Designing a minibinder for a Clostridiales isochorismatase-like protein

A protein surface that mixes charged groups, amides and a few greasy side chains poses an awkward chemical problem. Hydrophobic patches reward being covered, but any polar group buried along with them loses its water and needs a new partner. This site, a stretch of helices and loops on an isochorismatase-like domain-containing protein from a Clostridiales bacterium, offered just such a mixture to an 87-residue helical minibinder.

The target sequence, which may be one domain of the protein: MNRLLLVIDVQNDFINEHTKNILTKIKELVDSNKYDLTAFTRFINDENSIWYKKLNYKGCMTKEGQAIAINTKNNKVFDKNIYTAVNDELKKYIQKNNISKIYLCGFDTDACVQKTAIDLFEQNYDVYVLKDYCMSHLGKETHDFHINNLARLIGKDRII

The starting binder: SFRDLSDEELLELYHAVFAPDGRFRVTLEDLADPERLRRLAAEALAAGDVINFAFLYMAARSGGGAREILISFLRDAEEEDRERRRR

In silico complex, binder last:
């Protein structure tokens, strides 16, 4: 029974005055090897995306901007072009590796982290959110509000 | 107040806090050179120095806003130190 640390979208273009403050903590968490497996997600954007077309969002469109800001070493990286990390590839990875618990960290508390946490919960996965290892590019107040909302939606015992 | 300091003084203070071993230090001339900053950022990233990477990368894309970024890092370090003292 394996525990997965899933590091969500810790990428160069998501670094700002707020998110920079937890990069060291996330790196230390990844390097600690406290979990049985570590994997990363990477948001990939281009001119065909709904983020570009509908929101005029231009982040993560270059290789430099898309790059994960922490050395991934030999860990699995899941590319995605939507908010959630939950898809058939992730589900097959969870099954193949006998993963029983999933721990989320990364960016943004109120977007990709939130959507992934809710999707895992709704699909009956044993998901946890590491609140001190998440941040929103909108800052601490937004982060705190959405952590409280996640506690209501998935259970306060799953916010650790 | 950090706003009263020159760019050189802010940079010296940044280096004392975040680059005490001398690695990834930059000059004021480097701060005006986005390509130099991106190369140094890549080196910091490869070395696992995520804070100096974040500073260099943000400075490279700032379009001349490195002073405000220096102040942001120093203010966060000062606030973190104050929070430790309250415990």
């Amino acid at each position: 029974m394996n525990r997965l640390l899933l590091v969500i979208d810790v990428q160069n273009d998501f670094i700002n005055e707020h998110t920079k403050n937890i990069l060291t903590k996330i790196k230390e968490l990844v390097d600690s090897n406290k979990y049985d497996l570590t994997a990363f997600t990477r948001f990939i954007n281009d001119e065909n995306s709904i983020w570009y077309k509908k929101l005029n969002y231009k982040g993560c469109m270059t290789k430099e901007g898309q790059a994960i800001a922490i050395n991934t070493k030999n860990n699995k990286v899941f590319d995605k072009n939507i908010y959630t990390a939950v898809n058939d590839e992730l589900k097959k990875y969870i099954q193949k590796n006998n993963i029983s618990k999933i721990y989320l960290c990364g960016f943004d508390t109120d977007a990709c982290v939130q959507k992934t946490a809710i999707d895992l919960f709704e699909q009956n996965y044993d998901v946890y959110v590491l609140k001190d290892y998440c941040m929103s590019h909108l800052g601490k107040e937004t982060h705190d509000f959405h952590i409280n909302n996640l506690a209501r939606l998935i259970g306060k015992d799953r916010i650790i | 107040s950090f706003r009263d300091l020159s760019d050189e003084e802010l940079l010296e203070l940044y280096h004392a806090v975040f680059a005490p071993d001398g690695r990834f230090r930059v000059t004021l001339e480097d701060l005006a050179d986005p390509e130099r900053l991106r190369r140094l950022a890549a080196e910091a990233l490869a070395a696992g120095d995520v804070i100096n990477f974040a500073f260099l990368y943000m400075a490279a894309r700032s379009g001349g806003g490195a002073r405000e970024i220096l102040i942001s890092f120093l203010r966060d370090a000062e606030e973190e130190d104050r929070e430790r003292r309250r415990r």

Every structure here was predicted, and every verdict on binding came from scoring those models, with nothing measured.

In the starting model, the binder's fourth helix lay across target N12, D13, I15, N16, K20, L23, T24 and K27. Its third helix reached target E64 and A69, and its fifth met target K20 and N21. A script chose the edits, making each candidate from the best design so far, against which it was then judged.

1. The first candidate carried S72->V, in the binder's fifth helix, where serine only grazed target E17 and K20. Predicted binding was stronger, and the edit was kept. Valine settled against target E17, which binder M58 now touched as well. Glutamate has a short hydrocarbon stretch behind its charge, and valine probably covered it better than serine could.

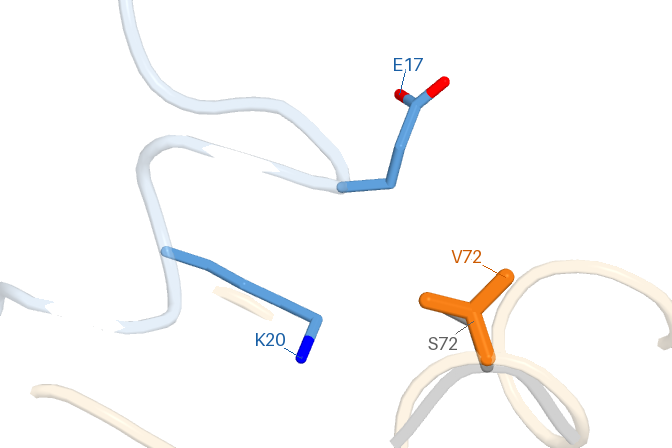
S72->V near target E17 and K20, with the old side chain in gray, the new one in orange and target residues in blue. Throughout, dashed lines are the polar contacts of just the one model drawn; the text goes by what most predictions agree on, which may be fewer bonds.

2. I51->E changed a fourth-helix isoleucine that had only marginal contact with target K20 and T24. Predicted binding stayed about the same, so the edit was dropped. Glutamate formed a hydrogen bond to target T24, while binder R38 and F53 lost their packing against target E64 and A69, respectively. The gain and the losses may have cancelled.

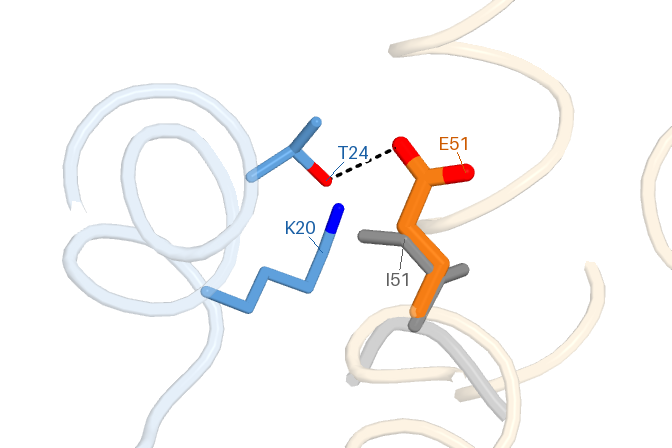
I51->E, shown with target K20 and T24.

3. D76->S replaced a fifth-helix aspartate that made a salt bridge with target K20 and a hydrogen bond to target N21. The result was weaker predicted binding, and the candidate was set aside. Serine hydrogen-bonded to both residues, but as a neutral group it could not pair with the lysine's charge, a likely reason for the decline. Binder M58 also slipped away from target E17.

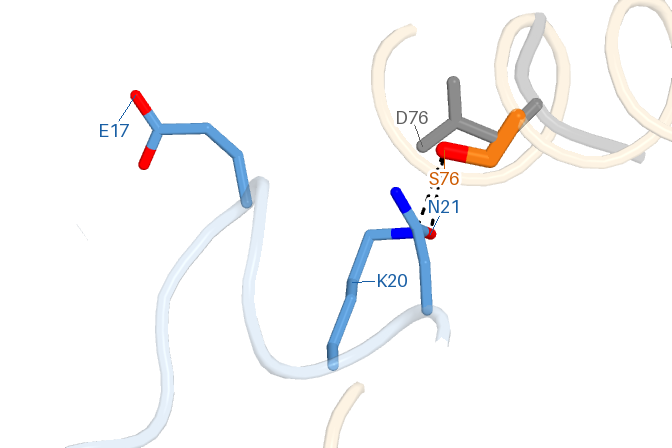
D76->S, shown with target E17, K20 and N21.

4. L45->R/D76->S combined that serine, again in place of the aspartate bonded to target K20 and N21, with an edit to the third-helix leucine resting on target A69. Predicted binding came out stronger, and both edits were carried forward. Arginine made a hydrogen bond to the backbone of target I68, while the serine's bonds and the loss at M58 repeated those of candidate 3. Because the serine alone had been a setback, the comparison pointed to arginine as the source of the gain. Loops often leave backbone carbonyls exposed, and a long hydrogen-bond donor is well suited to reaching them.

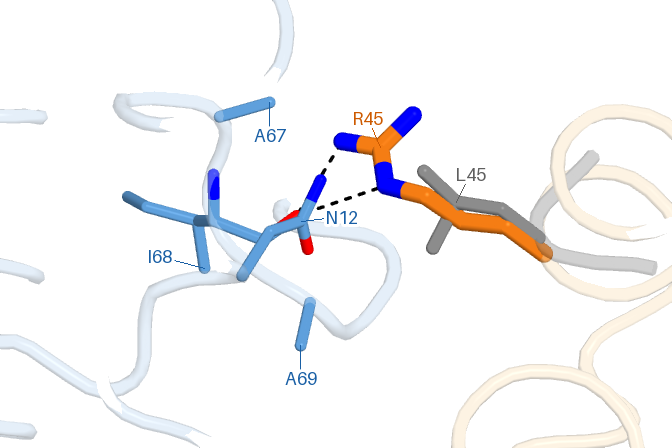
L45->R beside target N12, A67, I68 and A69.

5. F53->H altered a fourth-helix ring that sat against target N12, I15 and A69. This candidate had stronger predicted binding and became the best design so far. Histidine stayed in contact with target A69 and added a hydrogen bond to target N12, while the neighboring binder A54 took up contact with target I15. The likely benefit was a polar partner for the asparagine's amide, which phenylalanine could only cover.

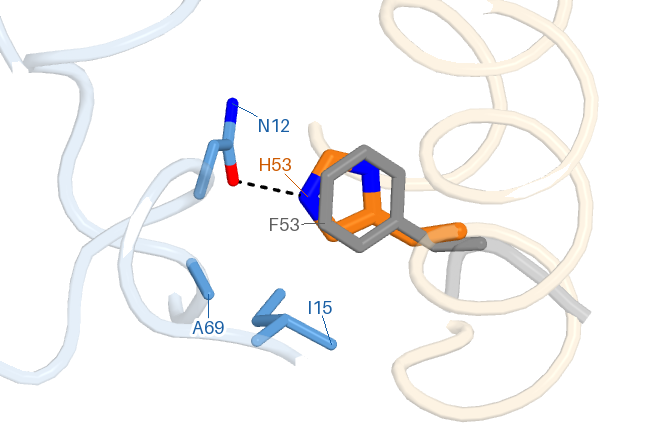
F53->H among target N12, I15 and A69.

6. V50->Q/F73->Y changed a fourth-helix valine nestled among target L23, T24 and K27, and a fifth-helix phenylalanine lying against target K20. Predicted binding was far weaker, and neither edit was kept. The binder could not be placed reliably, so there were no new contacts to interpret. A longer, polar glutamine may have fitted poorly beside the target's leucine, but this pair alone could not assign the blame.

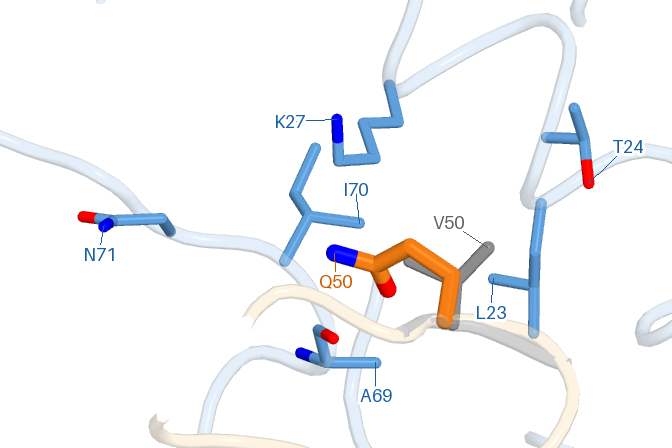
V50->Q, with the variant laid onto the earlier design's pose, near target L23, T24, K27, A69, I70 and N71.

7. A54->Y put a large aromatic group in the fourth helix, where alanine touched target I15. Predicted binding became much weaker, and the alanine stayed. The prediction gave no trustworthy arrangement of the complex. A position where a methyl group already reaches the target probably has little room to spare, and tyrosine may have held the surfaces apart.

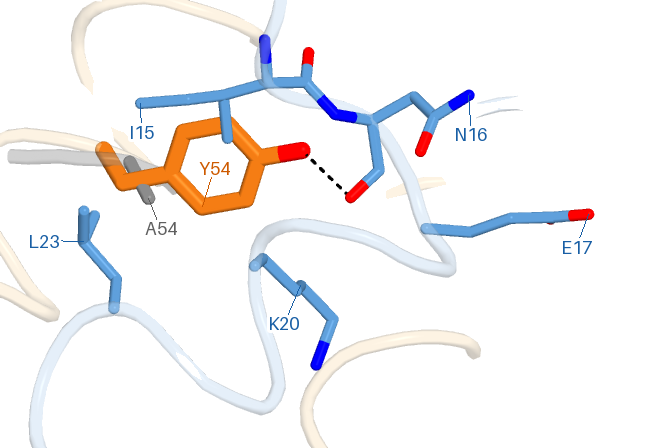
A54->Y, shown with target I15, N16, E17, K20 and L23.

8. V50->P/F73->Y returned to the valine beside target L23, T24 and K27 and the phenylalanine on target K20. With weaker predicted binding, the pair was discarded. Proline and tyrosine preserved those contacts, although binder S76 lost its hydrogen bond to target N21. Since this candidate differed from candidate 6 only at position 50, the glutamine seemed responsible for that steeper fall. Compact, nonpolar proline may have resembled valine more closely, but the remaining loss could have come from either edit.

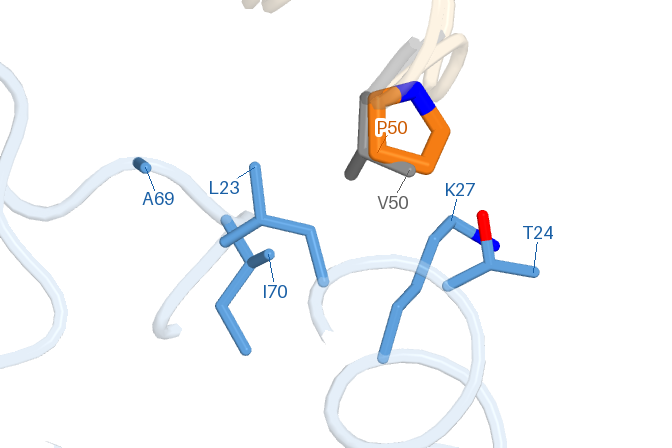
V50->P beside target L23, T24, K27, A69 and I70.

9. G48->L added a side chain in the loop between the binder's third and fourth helices, where glycine just brushed target K27. Predicted binding was weaker by a wide margin, and the edit was abandoned. No dependable docked structure emerged. Glycine can adopt backbone angles that other residues resist, so leucine may have distorted the turn, or it may simply have crowded the target.

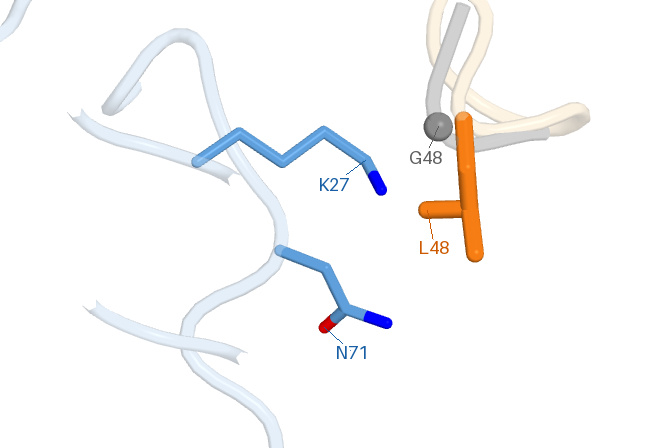
G48->L near target K27 and N71.

10. A54->T/F73->M edited the alanine against target I15 and the phenylalanine against target K20. Far weaker predicted binding ruled the pair out. Both new side chains touched target K20, and position 54 no longer met target I15. Binder V50 also lost target T24, and binder S76 lost its bond to target N21. Branched threonine may have nudged the helix out of place, though methionine's share was not separated.

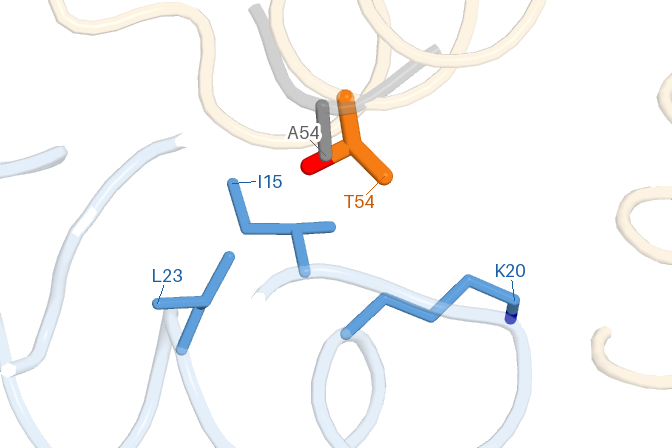
A54->T, shown with target I15, K20 and L23.

11. H53->N/R61->H changed two fourth-helix residues: the histidine that bonded to target N12 and touched target A69, and an arginine in a salt bridge with target D13. Predicted binding was stronger, making this the best design so far. Asparagine kept the hydrogen bond to target N12, while the new histidine had no consistent partner. Binder R45 gave up its backbone bond to target I68 and lay along target A67 and A69, and binder V50 lost target T24. The smaller asparagine may have made room for R45, but the contacts did not clearly explain the gain, and neither edit was tested alone.

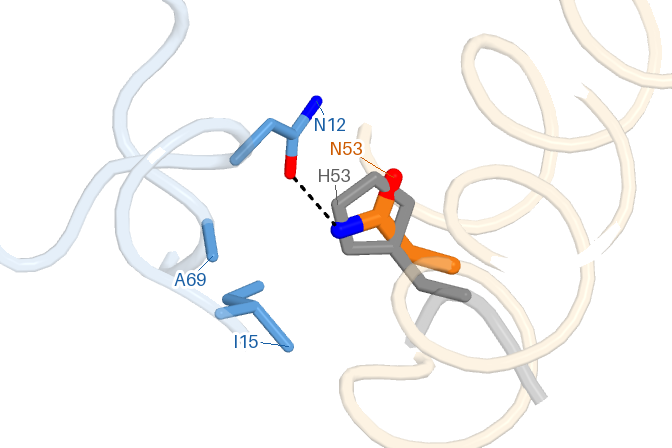
H53->N among target N12, I15 and A69.

12. R45->M/A54->L replaced the arginine lying along target A67 and A69 and the alanine touching target I15. Predicted binding turned out far weaker, and neither edit survived. The binder's position on the target became uncertain. Crowding by leucine would fit the earlier results at position 54, although removing the arginine could also have mattered.

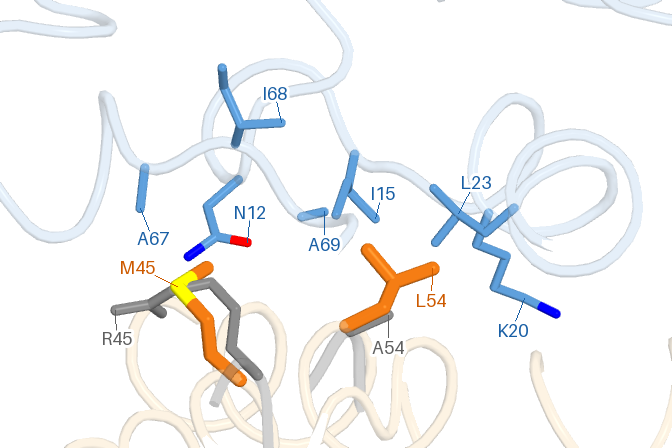
R45->M/A54->L, with the variant laid onto the earlier design's pose, near target N12, I15, K20, L23, A67, I68 and A69.

13. A46->G/M58->F changed a third-helix alanine at the fringe of target N71 and a fourth-helix methionine spanning target I15 and N16. The pair gave much weaker predicted binding and was dropped. Glycine made no lasting contact, phenylalanine reached only target N16, and binder R45 lost target A69. A rigid ring may have followed the surface less well than flexible methionine, and glycine may have loosened its helix. Either could account for the result.

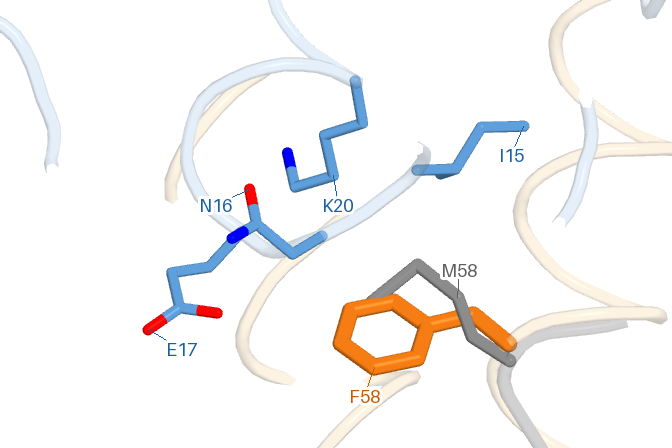
M58->F beside target I15, N16, E17 and K20.

14. R45->M/G48->R edited the arginine on target A67 and A69 together with the loop glycine near target K27. Predicted binding was far weaker, so the best design so far stood. The modelled complex was too uncertain to read. The result echoed the earlier replacement of this glycine, but it also shared R45->M with candidate 12, leaving both edits under suspicion.

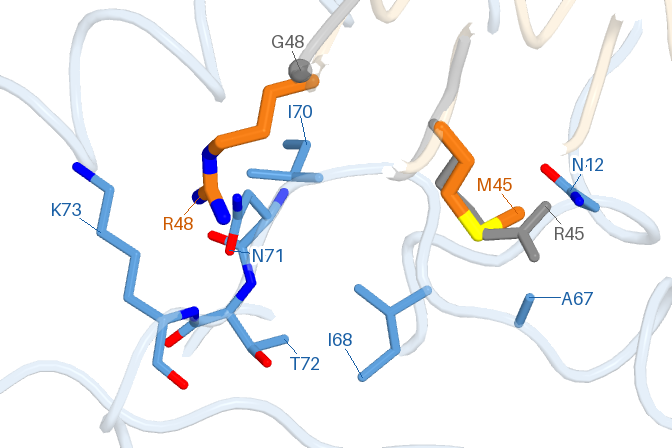
R45->M/G48->R, with the variant laid onto the earlier design's pose, near target N12, A67, I68, I70, N71, T72 and K73.

15. S76->W exchanged the serine hydrogen-bonded to target K20 and N21 for the largest side chain. There was little change in predicted binding, and serine was retained. Tryptophan both bonded to target N21 and rested against it, but lost the bond to target K20. This position apparently had room for bulk, with added packing perhaps offsetting the missing bond.

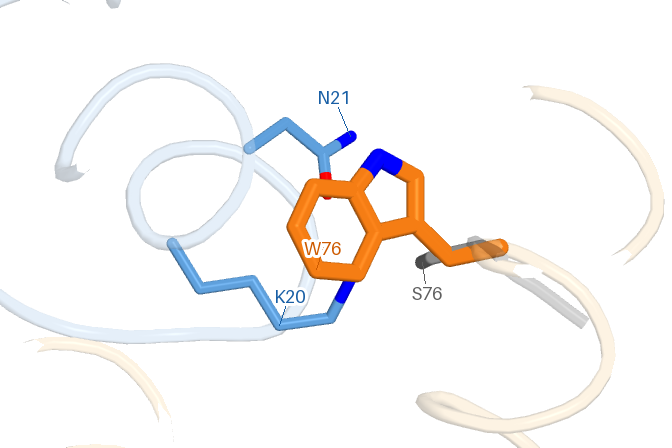
S76->W, shown with target K20 and N21.

16. Y57->I replaced a fourth-helix tyrosine that touched target N12, D13 and E64 and hydrogen-bonded to D13. Predicted binding was weaker, and the edit went no further. Isoleucine still met target N12 and E64 but lost target D13 altogether. Binder R38 regained a salt bridge with target E64, which was not enough to compensate. Tyrosine's reach and hydroxyl probably mattered because they gave the aspartate a partner.

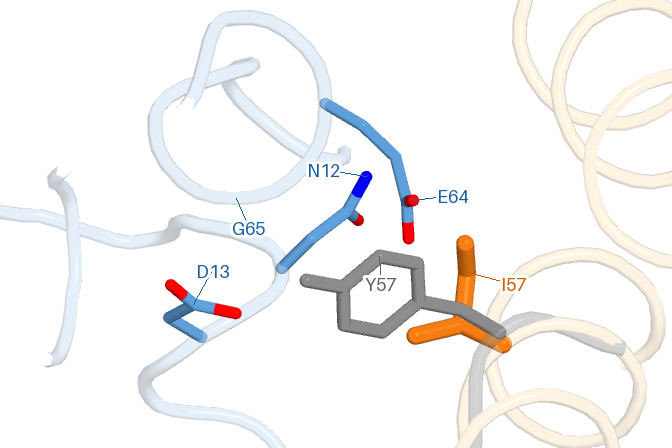
Y57->I among target N12, D13, E64 and G65.

17. F73->M/S76->N changed the phenylalanine on target K20 and the serine bonded to target K20 and N21. This pair showed weaker predicted binding and was not adopted. Methionine still touched the lysine, as binder M58 now did, but asparagine bonded only to target N21. Binder V72 lost contact with both target E17 and K20. The fifth helix seemed to sit less snugly, though the cause could have been either edit.

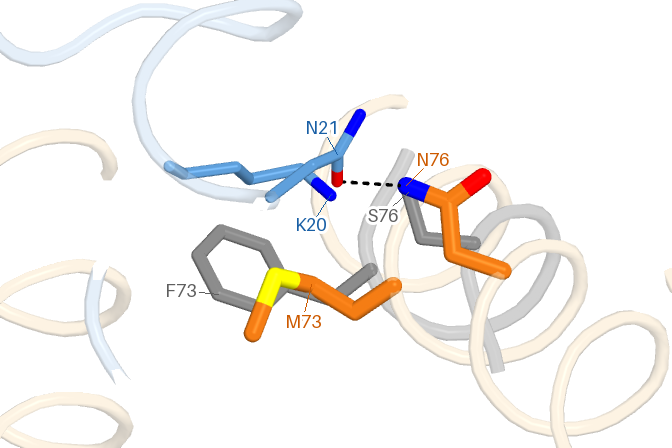
F73->M/S76->N beside target K20 and N21.

The best design overall was candidate 11, which differed from the start by L45->R/F53->N/R61->H/S72->V/D76->S. Its predicted binding was far stronger than that of the starting binder, and its interface was modelled with confidence.

Its sequence: SFRDLSDEELLELYHAVFAPDGRFRVTLEDLADPERLRRLAAEARAAGDVINNAFLYMAAHSGGGAREILIVFLRSAEEEDRERRRR

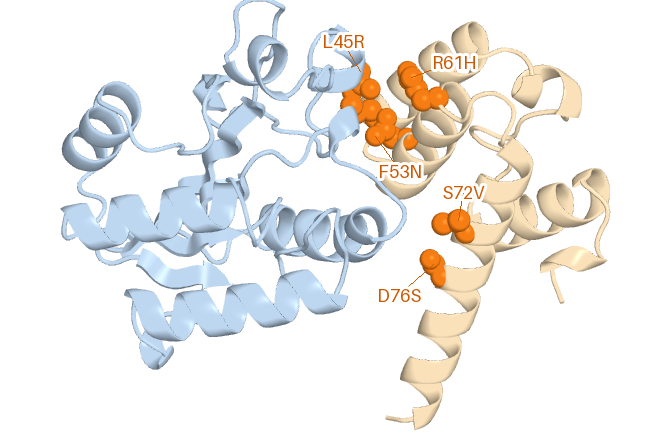
The whole final complex, with the target in pale blue, the binder in pale orange and the side chains that differ from the start as orange spheres.

For this target, the predictions favored a close-fitting fourth helix with polar groups placed to meet polar partners. On the binder, that meant a compact nonpolar V50 against target L23, K27 and I70, a small A54 against target I15, and M58 across target I15 and N16. Position 53 did best with a hydrogen-bonding side chain for target N12, and Y57 supplied a ring and a hydroxyl for target D13.

On the flanks, the predictions favored binder R45 along the target loop at A67 and A69, with V72 and F73 covering the hydrocarbon parts of target E17 and K20. Binder position 76 suited a hydrogen-bonding partner for target K20 and N21. Serine was carried along there, although aspartate had done better in their direct comparison.

The models argued against enlarging binder A54, replacing the loop glycine G48, putting glutamine at position 50 or trading Y57 for a shorter aliphatic residue. Replacements of binder R45, M58 and F73 also fared poorly, but only ever in pairs, so the case for keeping those residues was less certain.